The target was the protein component of bacterial ribonuclease P.

Target sequence: MKNSITNKDFKKVLFSSKSLHVRDLLFYYDNQQSSSGISFIVSRKCGKAVLRNKFKRRCRSLYQKLYKNHSIKSAIIVKPLEPLDNNYSWNELSRSFELFYSKLSA

Starting nanobody, numbered sequentially along the chain: QVQLQESGGGLVQPGGSLRLSCAASGTIIRYNVMGWYRQAPGKERELVASISNGGITNYAESVEGRFTISRDNVKNTLYLQMNSLKPEDTAMYYCRDLLTDSWGQGTQVTVSS

Predicted starting complex, target first:
């Protein structure tokens, strides 16, 4: 499993017709499962570097955990839709990833 | 370069209807997740509805069943049909391109008897 998406695959995933708005996150994904990995659209407007890096680390951990547990193993791009802060809990982020995968499986 | 222009707001009595439009240029909304947000005086801006590039929608609980988000990919225009309007729906309504974080300038909706 790749930790991140190649630049070529990033453009393919981003410009595919497949995306989902789940809670406070936007997910883009490869509907043909031709690649794997997780990448991010997280600008400086979302928060300071420590908050952005914490968000990315947590998402990578959840991706790896959920990637192992699901029959659908897609490359994804994750974008937060609200400013990041210290109050954004692991449980809320985990719930968003589970909801994303459940919608992808349907 | 992305420009979003809202229109269709106005004054309406409780129970009435309005249809908001958001004309987009500099982007092709077919490829983007688009949304409507609102901000009432003294409150934080909140999501009203969103629609993915595949047509999957989300609604705030307070508007579900009353509001319908849609788009016309030929006209590159996003819509919000608002039915059964309540005074609590009074707010400035904004169009947002969720990928680019582009915002319109807003259109005022006022629900008052």
């Amino acid at each position: 499993m790749k930790n991140s998406i190649t630049n070529k695959d990033f453009k393919k995933v981003l410009f595919s017709s497949k995306s989902l708005h789940v809670r406070d996150l936007l997910f883009y994904y490869d509907n043909q499962q031709s690649s794997s990995g997780i990448s991010f659209i997280v600008s400086r407007k979302c928060g300071k570097a420590v908050l952005r890096n914490k968000f990315k680390r947590r998402c990578r951990s959840l991706y790896q955990k959920l990637y192992k547990n699901h029959s659908i193993k897609s490359a994804i791009i994750v974008k937060p839709l609200e400013p990041l802060d210290n109050n954004y809990s692991w449980n809320e982020l985990s719930r968003s990833f589970e909801l994303f995968y459940s919608k992808l499986s349907a | 370069q992305v420009q979003l222009q809202e229109s269709g707001g106005g004054l309406v009595q409780p129970g009435g209807s309005l249809r908001l439009s958001c004309a987009a240029s500099g982007t092709i909304i077919r490829y983007n997740v688009m949304g409507w947000y609102r901000q009432a005086p003294g409150k934080e801006r909140e999501l009203v509805a969103s629609i993915s590039n595949g047509g999957i929608t989300n609604y705030a609980e307070s508007v579900e069943g009353r509001f319908t988000i849609s788009r016309d990919n030929v006209k590159n225009t996003l819509y919000l049909q608002m039915n059964s309007l309540k005074p609590e729906d009074t707010a400035m309504y904004y169009c947002r391109d969720l990928l680019t974080d582009s915002w319109g300038q807003g259109t005022q909706v006022t629900v008052s008897s």

All structures and binding outcomes described here were computed predictions, not measurements.

## Variant 1: N53Q/R96I

Binder N53, in CDR2, hydrogen-bonded to target S19 and the S17 backbone. R96, in CDR3, bonded to the target's L81 backbone while lying near the like-charged K79. Predicted affinity fell sharply from the starting design, which remained the incumbent. The variant had no reliable pose, but losing the arginine's hydrogen bond and lengthening the amide may have outweighed any relief from repulsion.

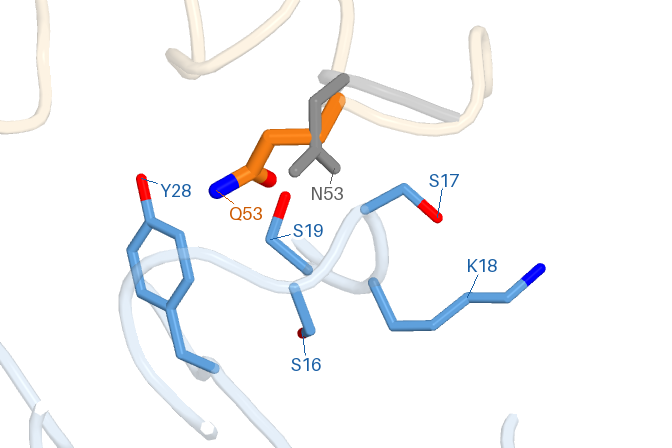
N53Q overlaid on the incumbent's pose near target S17 and S19, with the old side chain gray, the new one orange and target residues blue. These views use one predicted model apiece and draw its polar contacts as dashes; the text goes by what most predictions agree on, which may be fewer bonds.

## Variant 2: N53R/G54N

Both swaps lay in CDR2, where N53 bonded to target S17 and S19 and G54 made no lasting contact. The variant was a much poorer predicted binder, and its contacts were unresolved. Arginine may have overshot the asparagine's partners, or the loop may have needed glycine's flexibility.

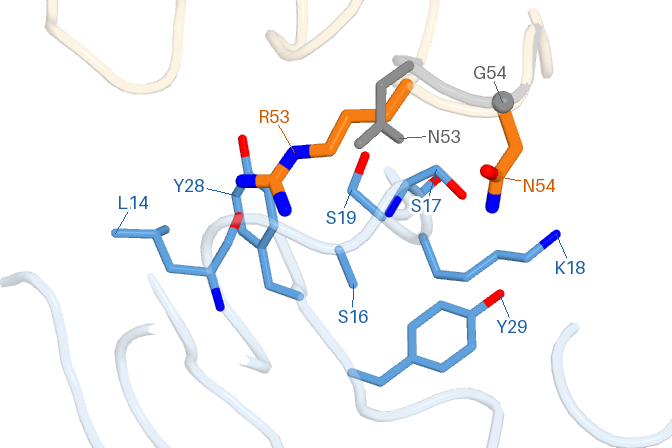
N53R/G54N overlaid on the incumbent's pose near target S17, K18 and S19.

## Variant 3: Y31N/V33I

In CDR1, Y31 grazed target Y28 and V33 rested against target L26. The swaps were predicted to impair binding severely, leaving no dependable placement. Isoleucine's extra carbon could have crowded a snug contact, though its effect was inseparable from losing the tyrosine.

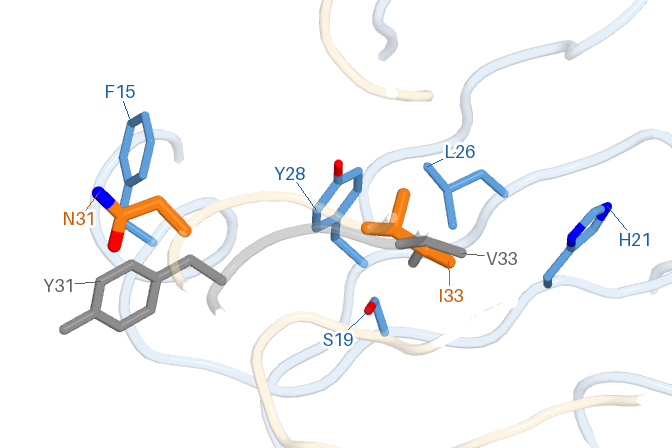
Y31N/V33I with target L26 and Y28.

## Variant 4: L98T/L99I

In CDR3, L98 nestled against target H21 and L81, its backbone bonding to target K79, while L99 lay against target L14 and Y28. Predicted affinity dropped steeply, and no clear pose emerged. Both replacements branch close to the backbone, and threonine is also smaller and polar, so hydrophobic packing probably suffered.

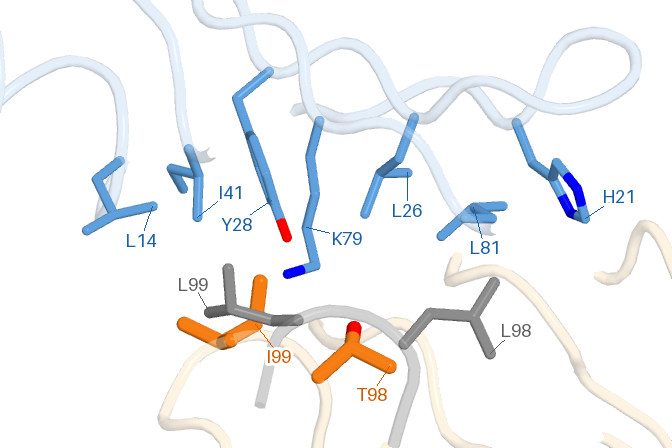
L98T/L99I with target L14, H21, Y28 and L81.

## Variant 5: N53F/I56F

Binder N53 supplied hydrogen bonds to target S17 and S19, and I56, also in CDR2, leaned on target L20. This was a far poorer predicted binder, with no trustworthy contacts. Phenylalanine cannot replace an amide's hydrogen bonds, and two rings may have been too bulky here.

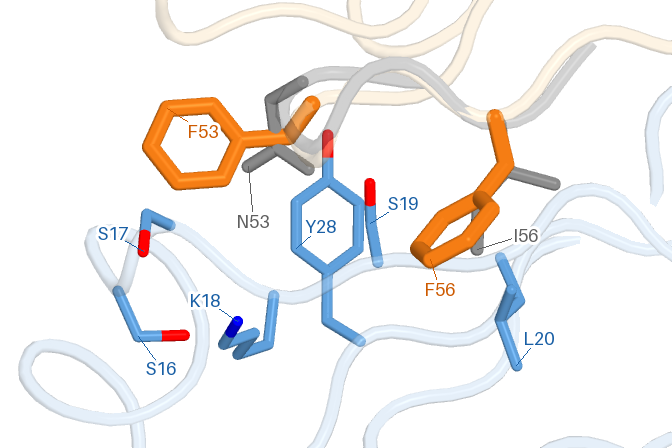
N53F/I56F overlaid on the incumbent's pose near target S17, S19 and L20.

## Variant 6: N53Y/L99D

These swaps replaced binder N53, the partner of target S17 and S19, and binder L99, which met target L14 and Y28. Predicted affinity fell greatly. The new contacts were uncertain, but burying a carboxylate against leucine and an aromatic ring would likely be costly, whatever the new tyrosine did.

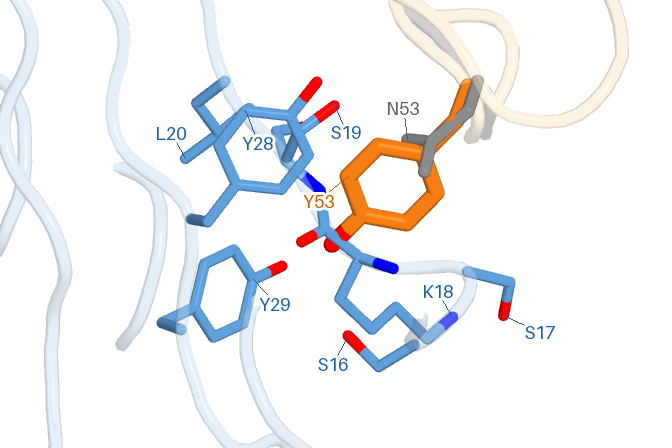
N53Y overlaid on the incumbent's pose near target S17 and S19.

## Variant 7: Y31W/L99V

Binder Y31 brushed target Y28, which binder L99 contacted more fully along with target L14. The pair was predicted to impair binding heavily and gave no credible pose. Valine may have fallen short of the hydrophobic patch, or tryptophan may have crowded its edge.

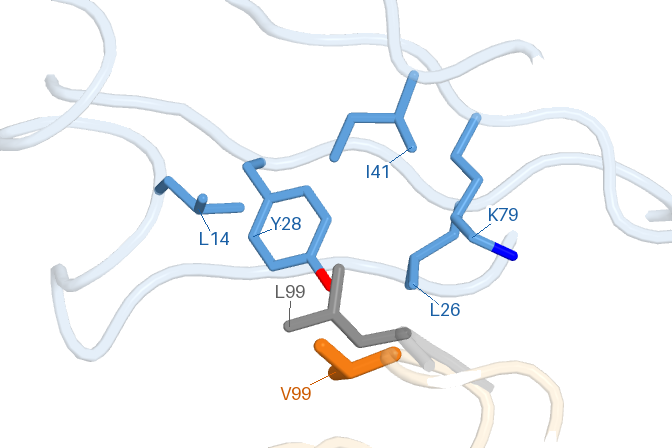
L99V with target L14 and Y28.

## Variant 8: S52A/L99I

S52, in CDR2, only skimmed target S19, while binder L99 sat against target L14 and Y28. Predicted affinity fell far below the incumbent's, and the pose was unresolved. Since isoleucine preserves leucine's size and hydrophobicity, shape may have mattered, although a role for the serine hydroxyl could not be excluded.

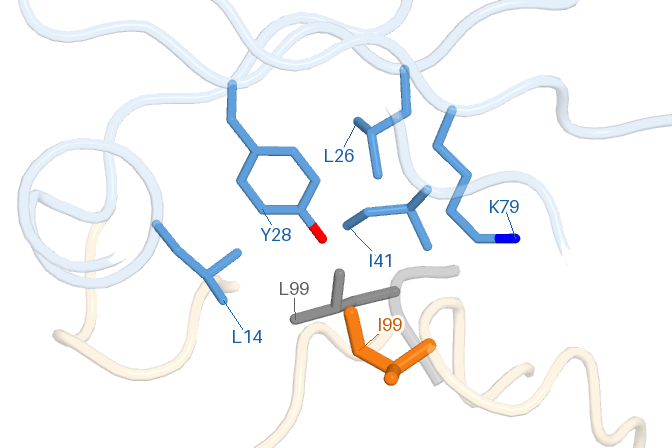
L99I with target L14, L26 and Y28.

## Variant 9: V33L/G54D

Binder V33 contacted target L26, whereas binder G54 had no stable partner. The result was a much poorer predicted binder that could not be placed reliably. As in variant 3, enlarging the valine may have caused crowding; as in variant 2, replacing glycine may have strained CDR2.

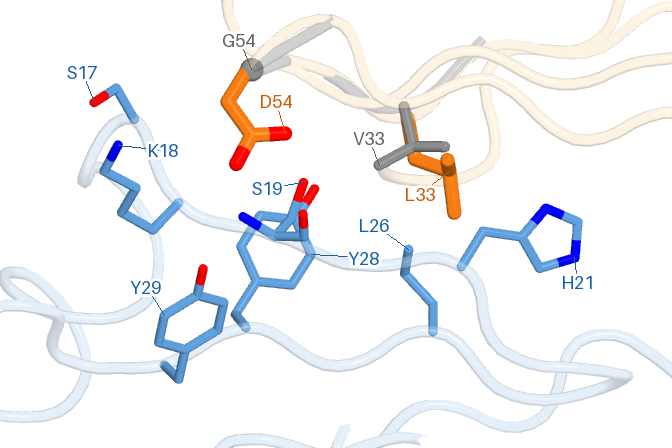
V33L/G54D overlaid on the incumbent's pose near target S19 and L26.

## Variant 10: Y31N/L99V

Two earlier swaps were recombined, replacing binder Y31, at the edge of target Y28, and binder L99, against target L14 and Y28. They were predicted to impair binding greatly. No firm contacts emerged, but shortening both side chains plausibly left that patch poorly covered.

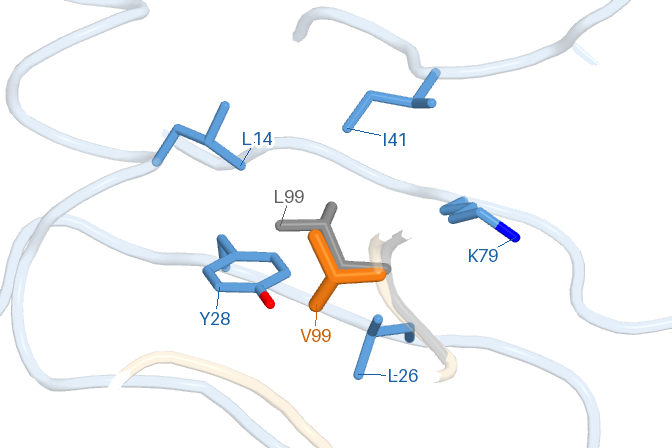
L99V overlaid on the incumbent's pose near target L14 and Y28.

## Variant 11: N53S/L99V

Binder N53 reached target S17 and S19, and binder L99 reached target L14 and Y28. Predicted affinity plunged, leaving the placement uncertain. Each swap kept the polar or hydrophobic character but shortened the side chain, suggesting that reach mattered at one or both sites.

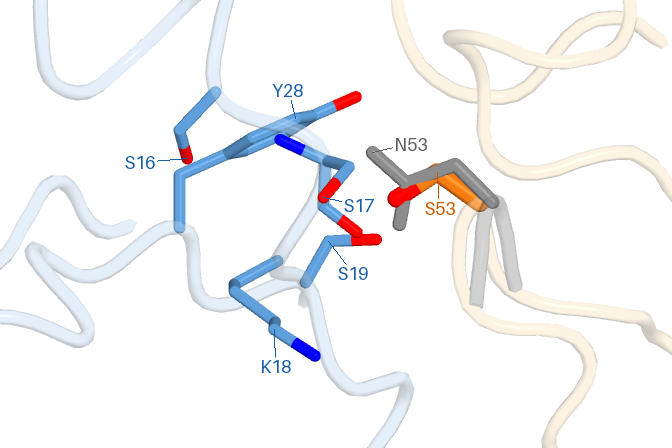
N53S overlaid on the incumbent's pose near target S17 and S19.

## Variant 12: N32V/L98Y

N32, in CDR1, lightly touched target Y28, and binder L98 fitted against target H21 and L81. The variant was a far poorer predicted binder with no settled pose. Tyrosine may have been too large for the leucine's site, while valine could have altered the CDR1 backbone.

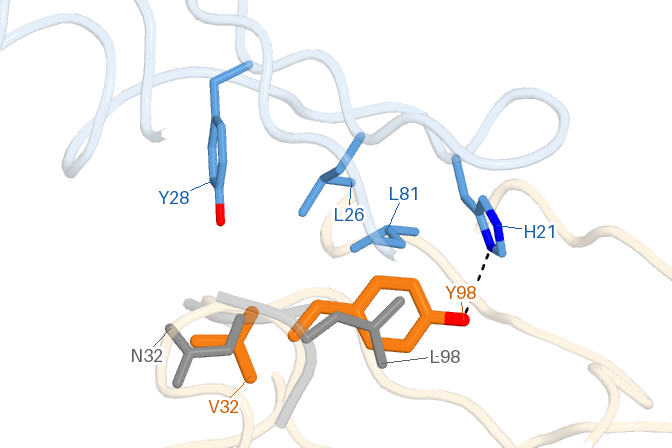
N32V/L98Y with target H21, Y28 and L81.

## Variant 13: R96W/L99D

Within CDR3, R96 bonded to the target's L81 backbone and L99 covered target L14 and Y28. Predicted affinity fell drastically, and new contacts could not be assigned. Losing the arginine's bond and putting charge on a hydrophobic patch were both plausible causes.

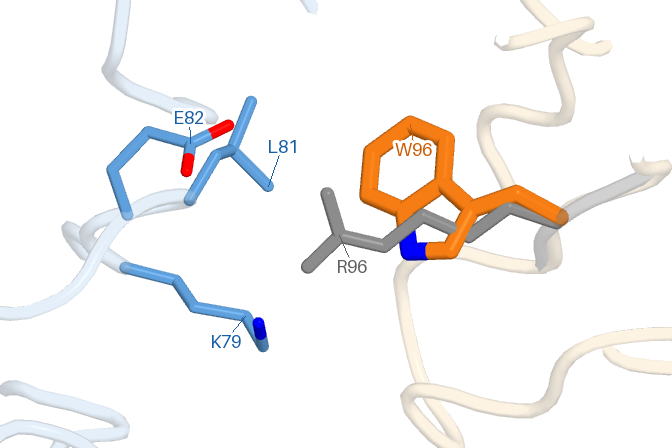
R96W overlaid on the incumbent's pose near target K79, L81 and E82.

## Variant 14: Y31E/N58G

Binder Y31 made glancing contact with target Y28, and N58, in CDR2, hydrogen-bonded to the target's H21 backbone. The swaps were predicted to impair binding severely, so the starting design was still the incumbent. No dependable pose resulted. Glycine may have cost that bond and loosened the backbone, with the glutamate's share unknown.

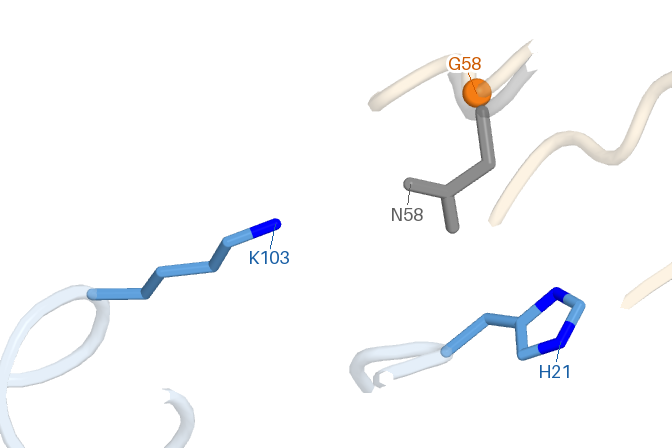
N58G overlaid on the incumbent's pose near target H21.

## Variant 15: Y31S/N32D

The CDR1 neighbours Y31 and N32 each only grazed target Y28. Predicted affinity rose, and this variant became the incumbent. Binder S31 held no persistent contact, while D32 brushed target S19 and Y28. These contacts did not explain the gain, although removing a bulky ring may have let the loop settle.

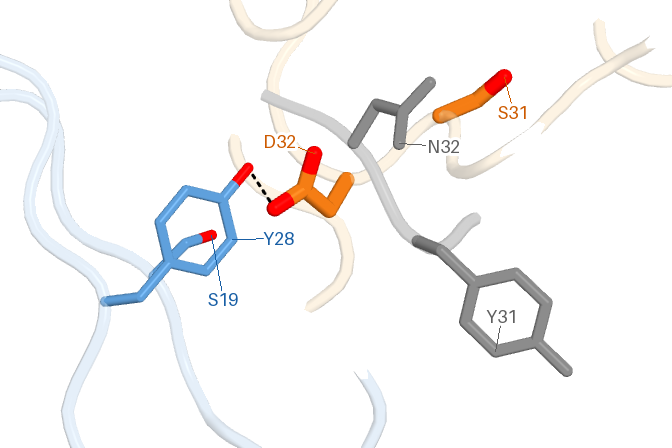
Y31S/N32D near target S19 and Y28, with the earlier binder overlaid on the new pose.

## Variant 16: R30K/D32N

In the incumbent's CDR1, R30 had no regular target partner and D32 lightly touched target S19 and Y28. The swaps were predicted to improve binding and were kept, along with S31. Binder K30 also lacked a lasting contact, and the restored N32 merely skimmed target Y28, so neither offered a direct explanation. An indirect effect was possible, since binder S31 now hydrogen-bonded to the target's L14 backbone and, through its own backbone, to target Y28.

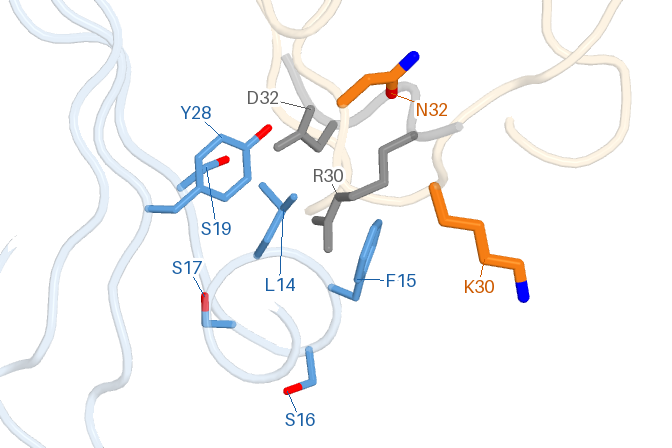
R30K/D32N with target L14, F15, S19 and Y28.

## The resulting design

The best design overall was variant 16: QVQLQESGGGLVQPGGSLRLSCAASGTIIKSNVMGWYRQAPGKERELVASISNGGITNYAESVEGRFTISRDNVKNTLYLQMNSLKPEDTAMYYCRDLLTDSWGQGTQVTVSS

It differed from the start only by R30K/Y31S, yet was a far better predicted binder. Its modelled interface was moderately confident, and neither swap was tested alone.

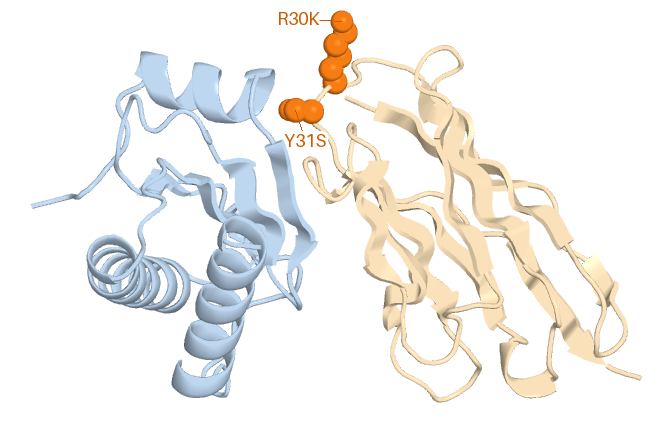
The whole final complex, with the target pale blue, the binder pale orange and the R30K/Y31S side chains as orange spheres.

## What this target wants

The predictions favored leucines at binder positions 98 and 99, the first against target H21 and L81, the second against target L14 and Y28. Further hydrophobic contacts paired binder I29, V33, L47 and I56 with target F15, L26, H21 and L20, respectively.

Around these, they favored small polar side chains, with binder S50 and N58 bonding to target H21, and binder S31 to target L14 and Y28. Binder R96 engaged target L81 despite the nearby positive charge of target K79, which formed a salt bridge with binder D101. Every variant replacing binder N53 fared badly, but its initial hydrogen bonds were not among the final contacts, leaving its role less certain.

The predictions argued against putting β-branched, charged or aromatic residues in place of the CDR3 leucines, enlarging binder V33, replacing binder G54 or removing established hydrogen-bonding groups. Because all swaps came in pairs, these cautions were inferences. Predicted gains came from adjusting binder positions 30 to 32 at the edge of the interface while leaving the central side chains intact.